# A nanobody against monothiol glutaredoxin-5

The binder covered a patch of fungal mitochondrial monothiol glutaredoxin-5 made up of a tryptophan-bearing loop, a short strand and neighboring helices. It was a 122-residue nanobody, numbered here sequentially along the chain rather than by an antibody scheme. All structures and binding effects were computational predictions, with no experimental measurements behind them.

Target sequence: MSRIFNLTKHAALRTGPFVRLQSRWLSDATKAAIEKEIKGNDVCVFMKGTPDEPMCGFSRATVTILTVQGVRNFKGVNVLEDPDLRSGIKEYSQWPTIPQVYVKGEFVGGCDIMLNMHKSGELESLLVKEGLIEPMTEASAADESTTGDKKGSS

Starting nanobody: QVQLQESGGGLVQAGGSLRLSCAASGTIRNADMAGWYRQAPGKERELVAGIFSSDLLEYADSVKGRFTISRDNAKNTVYLQMNSLKPEDTAVYYCAVHFITRGRPITVYNYWGQGTQVTVSS

In silico complex, binder last:
């Protein structure tokens, strides 16, 4: 629920149960495990299966997007092996589905958000800003040695 | 702000069908996900079906092949067609829409309907 601490959330908040405290009551052990993964890895994907063997189409697509963007080392965490983690990551992010992508410890989105950001160029921009890939239009390391009319001809 | 109103719940015999509707006060095409959840007595609320802004669909394993989520952007409405209903499908069904901001910090906003009771008699 919007969760959330809330703060915050209001609006069409239903008469249903008081979900606003859910993230506070996520077990300390599960929260610590999640935070260890997202803080210990620049890019972390909670997913069904592993990056080498994704077990659903959404997880496979997410891994493919990160690979195409040039992220060399991202951590995949297989939530199918740990039901507490599978439900806990949804409470942690307040996002209800798997996969979930974290960049520099911050939740970015699931498969559809990653696909949209990939198509729009926003994912490349984020990854470049965080220093995780080089810009596609920039052979940047080489640029300084070969660019321009003035480079070698002089 | 989005306000959601569910309808279409009721009592039905096992093997029967029901169609839930969720009318939204604001456009749901811009939601990152719209979904149907259910909560049976003594159980946690669970996602039953979701439809993403990309039109990707997700279903709980327990309802695959029996339930279908759809949306009508012109009517600003999300539907859940429930076929081959079983007594274990008895629950309060909630519609929800979910937004994620792309700014920093990233924030998730969730809006919920009031719920509609579905009861499946054996």
């Amino acid at each position: 629920m919007s969760r959330i601490f809330n703060l915050t959330k209001h609006a069409a908040l239903r008469t249903g149960p008081f979900v606003r405290l859910q993230s506070r009551w996520l077990s300390d052990a599960t929260k610590a495990a999640i935070e260890k993964e997202i803080k210990g890895n620049d890019v972390c994907v909670f997913m069904k299966g592993t990056p080498d063997e994704p077990m659903c189409g959404f997880s496979r697509a997410t891994v493919t997007i990160l690979t195409v963007q040039g992220v060399r080392n991202f951590k995949g965490v297989n939530v199918l092996e740990d039901p507490d983690l599978r439900s806990g990551i949804k409470e942690y992010s307040q996002w209800p589905t798997i996969p979930q992508v974290y960049v520099k410890g911050e939740f970015v989105g699931g498969c559809d958000i990653m696909l949209n950001m990939h198509k729009s160029g926003e994912l490349e921009s984020l990854l470049v800003k965080e220093g995780l890939i080089e810009p596609m239009t920039e052979a940047s390391a080489a640029d300084e040695s070969t660019t321009g009319d003035k480079k070698g001809s002089s | 702000q989005v306000q959601l109103q569910e309808s279409g719940g009721g009592l039905v015999q096992a093997g029967g069908s029901l169609r839930l509707s969720c009318a939204a006060s604001g456009t749901i095409r811009n939601a990152d996900m719209a979904g149907w959840y259910r909560q049976a007595p003594g159980k946690e609320r669970e996602l039953v079906a979701g439809i993403f802004s990309s039109d990707l669909l997700e279903y709980a394993d327990s309802v695959k092949g029996r339930f279908t989520i759809s949306r009508d952007n012109a009517k600003n409405t999300v539907y859940l067609q429930m076929n081959s209903l079983k007594p274990e499908d008895t629950a309060v069904y909630y519609c929800a829409v979910h937004f994620i901001t792309r700014g920093r910090p990233i924030t998730v906003y969730n809006y919920w309907g009031q719920g509609t009771q579905v009861t499946v008699s054996s």

At the outset, the nanobody's CDR1 lay on the target's Trp95–Pro96–Thr97 loop, CDR2 reached across to Phe58 and Asp112, and CDR3 ran along the strand from Glu106 to Val108. Each mutant was made from and compared with the best design so far, called the template.

## E58I

E58I, in CDR2, gave a large predicted loss. The binder's Glu58 had rested against the target's Phe58 and Thr97, but with isoleucine no reliable complex could be modelled. The position may suit an acidic side chain better than a branched hydrocarbon, though there were no new contacts to confirm this.

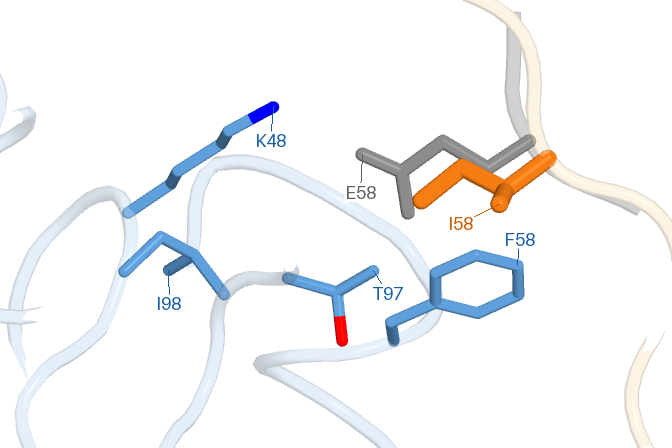
E58I beside the target's Lys48, Phe58 and Thr97, with the old side chain gray, the new one orange and target residues blue. Dashes in these pictures mark polar contacts in a single prediction; only those that persist from model to model count as bonds in the text.

## R102L

Predicted affinity was much lower with R102L in CDR3. Arginine had formed a salt bridge with the target's Glu122, whereas leucine lay against Met117. The nanobody also shifted, bringing its Arg104 near the target's Lys129. Losing an attraction while bringing like charges together probably outweighed the new hydrophobic contact.

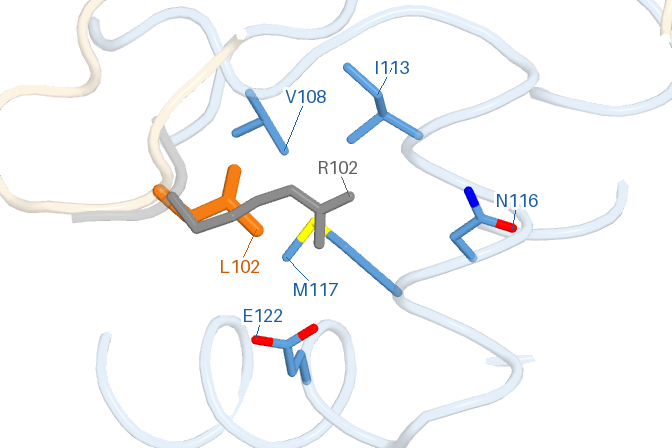
R102L with the target's Met117 and Glu122.

## I106T

The CDR3 mutation I106T produced a predicted gain and became the template. Isoleucine had leaned on the target's Val108; threonine instead sat against Phe107 and hydrogen-bonded to its backbone. Threonine keeps a branched shape but adds a hydroxyl, which likely suited the exposed backbone of this strand. The gain came even though the binder's Arg104 lost its salt bridge to the target's Glu106.

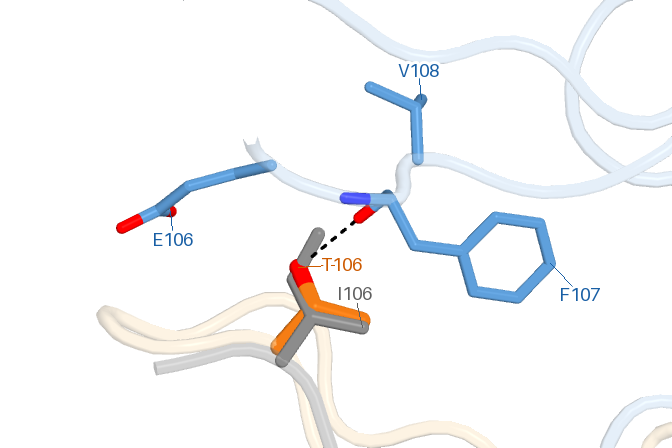
I106T along the target's Glu106, Phe107 and Val108.

## S53D, D55S, L57Y and T106D

Together, S53D, D55S and L57Y in CDR2 and T106D in CDR3 were predicted to diminish binding sharply. No dependable pose emerged. In the template, Ser53 had hydrogen-bonded to the target's Asp112 and Thr106 to the Phe107 backbone, while Asp55 and Leu57 had made little or no contact. The new aspartates may have been repelled by the target's Asp112 and Glu106, but neither was tested alone.

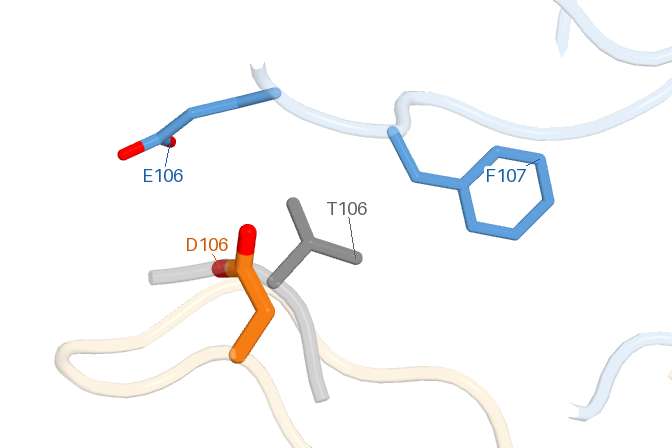
T106D laid onto the template's pose, next to the target's Glu106 and Phe107.

## N110Y

N110Y, late in CDR3, led to a predicted loss. Asparagine had hydrogen-bonded to the backbone of the target's Gln94. Tyrosine still bonded to that residue and lay against it, but the nanobody moved. Its Thr106 gained a backbone hydrogen bond to the target's Glu106 yet stopped resting on Phe107, and its Met33 left Thr97. Making room for the ring may have cost more than it returned.

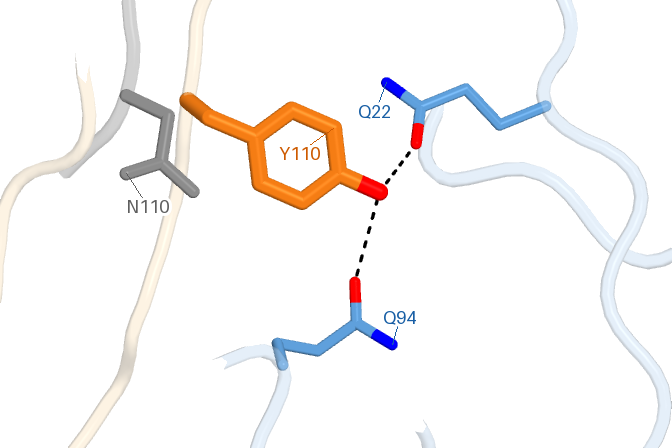
N110Y with the target's Gln22 and Gln94.

## L56M, L57F, E58H and N110E

Predicted affinity was lower when L56M, L57F and E58H in CDR2 were combined with N110E. Met56 made fuller contact with the target's Phe58 and Asp112 than leucine had, and Phe57 stayed peripheral. His58 kept Thr97 but lost the target's Phe58, while Glu110 only grazed Gln94, without the backbone bond. In the shifted pose, the binder's Ser53 also lost its bond to Asp112. These missing polar contacts could explain the result, though no single mutation could be blamed.

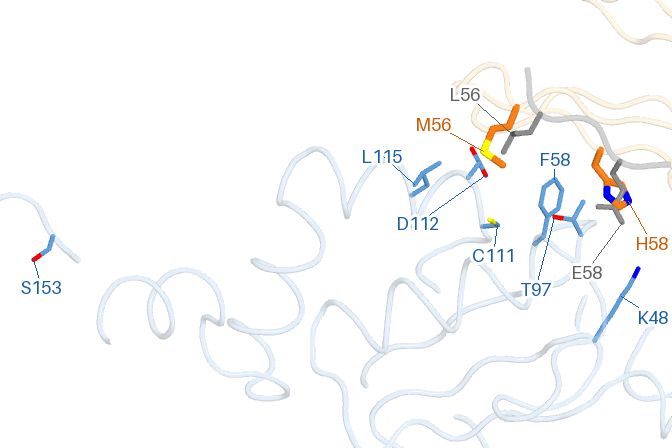
L56M and E58H near the target's Phe58, Thr97 and Asp112.

## F52M, S54R, D55Q and L57S

A large predicted loss followed the CDR2 mutations F52M, S54R, D55Q and L57S. Met52 retained phenylalanine's contacts with the target's Thr97 and Asp112 but not with Trp95. Ser54 had hydrogen-bonded to Asp112; arginine, despite its complementary charge, merely brushed Asn116. Positions 55 and 57 remained largely uninvolved. The pose moved, plausibly because both an aromatic contact and a short hydrogen-bond donor were gone.

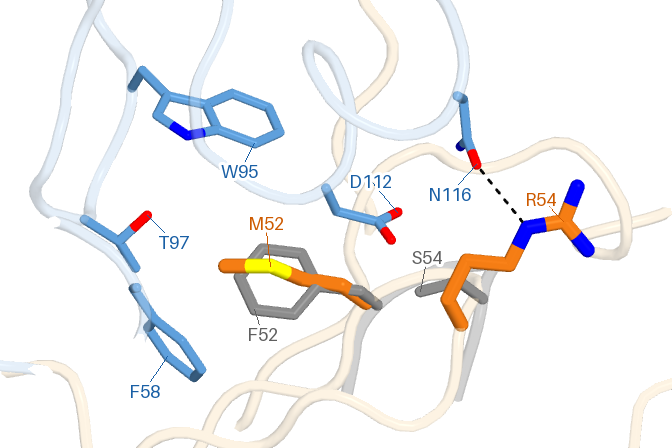
F52M and S54R with the target's Trp95, Thr97, Asp112 and Asn116.

## M33L, L57T, E58D and H98W

The combination of M33L in CDR1, L57T and E58D in CDR2, and H98W in CDR3 was predicted to boost binding. It replaced the template, with Thr106 retained.

Leu33 and Trp98 lay on the target's Trp95 and Pro96, as their predecessors had, and Asp58 stayed against the target's Phe58. Positions 33 and 58 both gave up Thr97, and position 57 remained marginal. As the nanobody resettled, its framework Leu47 reached Pro96 and its Asn110 lost the bond to the Gln94 backbone. The broader ring of tryptophan and the compact leucine may have fitted the nonpolar loop better, but their contributions were not separated from the others.

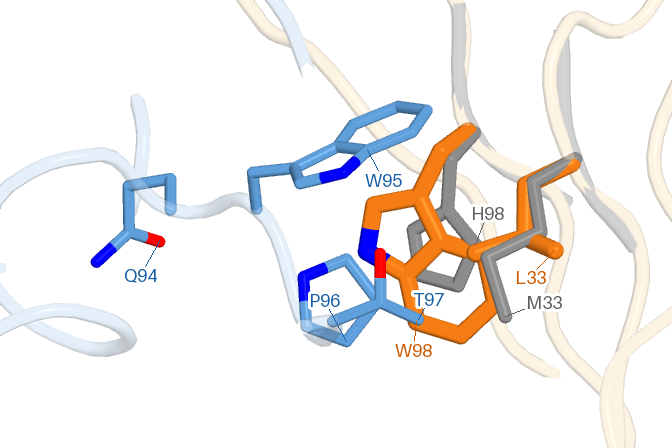
M33L and H98W around the target's Trp95 and Pro96, with the old binder laid onto the new pose.

## F52Y

With F52Y, predicted affinity was lower. The binder's Phe52 had nestled among the target's Phe58, Trp95, Thr97 and Asp112. Tyrosine hydrogen-bonded to Thr97 and kept Trp95 and Asp112, but lost Phe58 as the pose changed. The hydroxyl apparently did not repay the disturbance to this aromatic cluster.

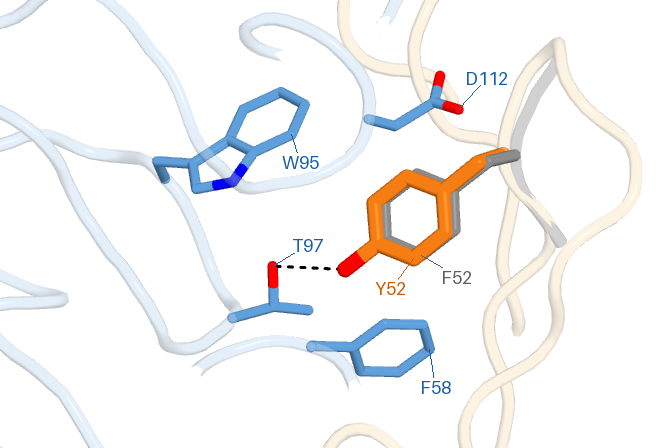
F52Y among the target's Phe58, Trp95, Thr97 and Asp112.

## S53N

S53N left predicted affinity essentially unchanged, and the template was kept. Serine's hydrogen bond to the target's Asp112 gave way to glancing contacts with Asp112 and Asn116, and the binder's Leu56 slipped off the target's Phe58. The contacts did not reveal what compensated, but this bond seemed dispensable.

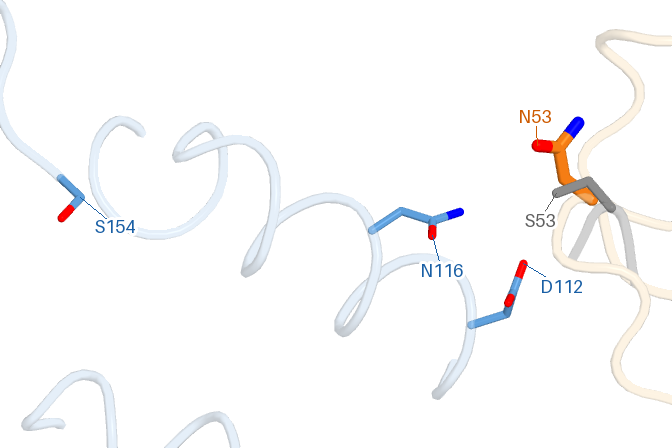
S53N beside the target's Asp112 and Asn116.

## L33F, S53D, S54R and F99M

L33F, S53D, S54R and F99M, spread over all three CDRs, were predicted to diminish binding greatly. The mutant could not be placed with confidence. Leu33 had covered the target's Trp95 and Pro96, both serines had bonded to Asp112, and Phe99 had made no lasting contact. Replacing both serines, one with a charge like that of Asp112, was a plausible but unproven cause.

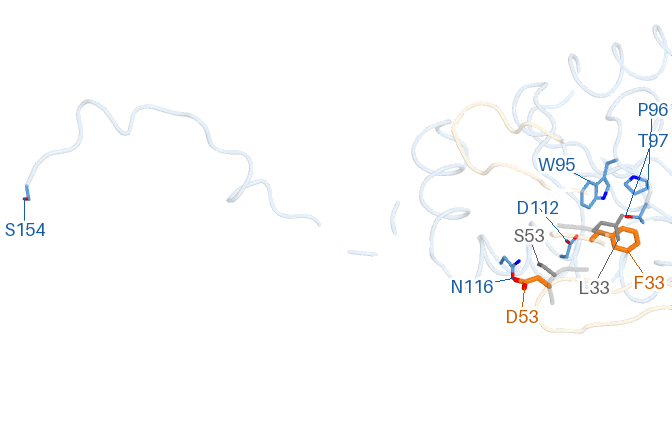
L33F and S53D with the target's Trp95, Pro96, Thr97 and Asp112.

## L33F

On its own, L33F gave a predicted loss. Phenylalanine added the target's Thr97 to leucine's contacts with Trp95 and Pro96. However, the binder's Tyr37 and Leu47 came away from Pro96, and its Phe52 from Trp95. The larger ring seemed to prop its neighbors off the loop.

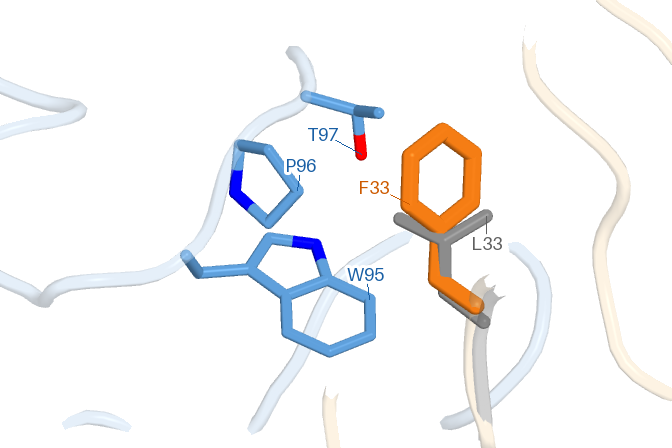
L33F against the target's Trp95, Pro96 and Thr97.

## Y109F

Y109F in CDR3 made no appreciable difference to predicted binding and was not carried forward. Although the pose moved, neither ring made steady contact with the target, so the hydroxyl probably had little to contribute.

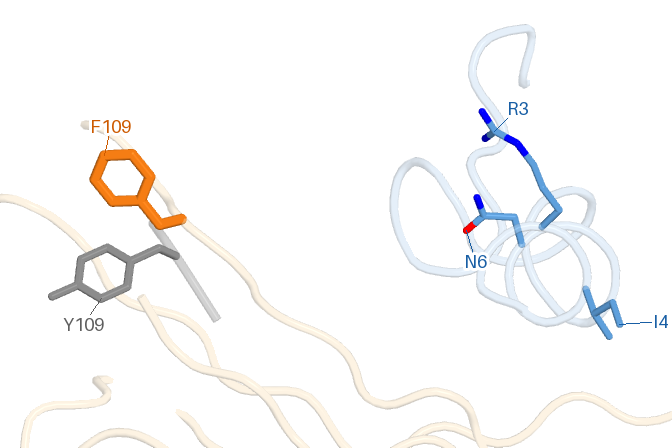
Y109F with the target's Arg3, Ile4 and Asn6.

## V108S

Predicted affinity was far lower for V108S in CDR3. The binder's valine had sat against the target's Gln94 and Phe107. In a shifted pose, serine hydrogen-bonded to the backbone of Ser93 and Gln94 instead. Those bonds, formed in competition with water, were likely a poor substitute for hydrophobic contact with Phe107.

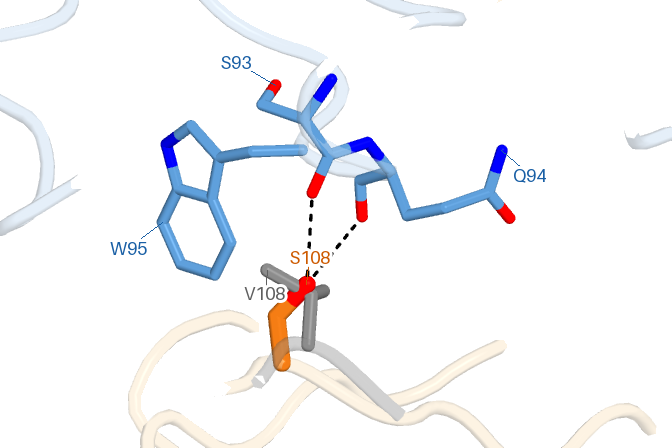
V108S near the target's Ser93, Gln94 and Trp95, with the old binder laid onto the new pose.

## L33A, P105R, Y109H and N110P

L33A, together with P105R, Y109H and N110P in CDR3, brought a predicted loss. Ala33 still reached the target's Trp95 but not Pro96, which the binder's Tyr37 also left. Positions 105 and 109 stayed marginal. Pro110 made closer contact with the target's Gln94, and the binder's Arg102 bonded to the backbone of the target's Val108. Thinner coverage of Pro96 may have outweighed these additions, though L33A was not isolated.

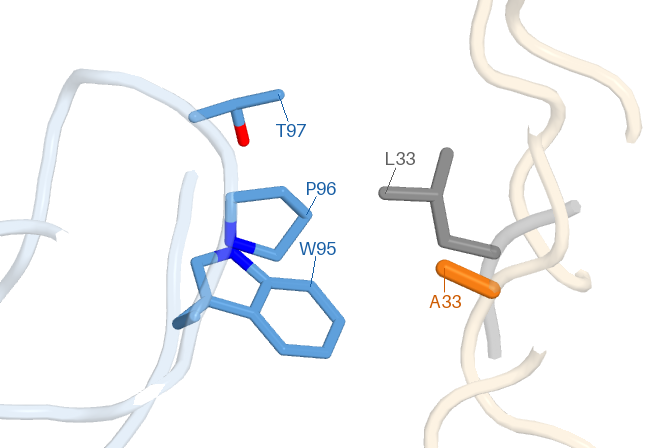
L33A over the target's Trp95, Pro96 and Thr97.

## The final design

The best design carried M33L, L57T, E58D, H98W and I106T. Its interface was modelled with confidence, and its predicted affinity was much higher than that of the starting nanobody.

Final sequence: QVQLQESGGGLVQAGGSLRLSCAASGTIRNADLAGWYRQAPGKERELVAGIFSSDLTDYADSVKGRFTISRDNAKNTVYLQMNSLKPEDTAVYYCAVWFITRGRPTTVYNYWGQGTQVTVSS

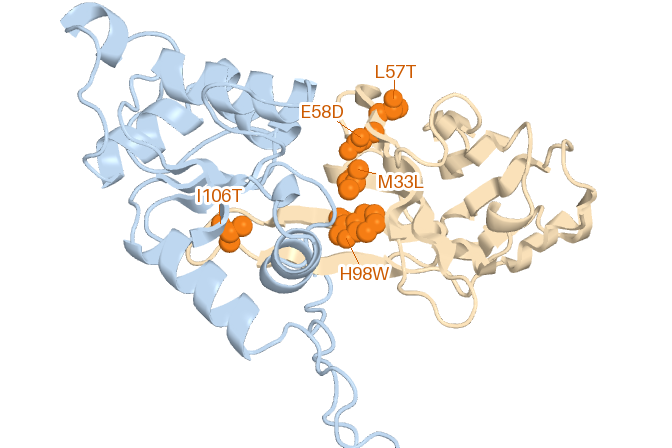
The final complex, with the target pale blue, the binder pale orange and side chains that differ from the start as orange spheres.

## What the predictions favored

The target's Trp95 and Pro96 formed the center of the interface, covered by the binder's Leu33 and Trp98 with support from Tyr37, Leu47, Phe52 and Ile100. The predictions favored close nonpolar fit here: leucine over phenylalanine at 33, and phenylalanine over tyrosine at 52.

At the target's Phe107, they favored a backbone-bonding threonine at binder position 106 and hydrophobic valine at 108. Position 102 did better with arginine than leucine, although in the final model it rested on the target's Met117 without the Glu122 salt bridge.

Near the target's Phe58, every template kept an acidic residue at binder position 58. Small neutral donors at 53 and 54 suited the target's Asp112, and asparagine was tolerated at 53. Aspartate at 53 and arginine at 54 appeared only in combinations with large predicted losses.

The predictions argued against isoleucine at 58, tyrosine at 110, and new hydrogen bonds obtained at the expense of contact with the target's aromatic rings.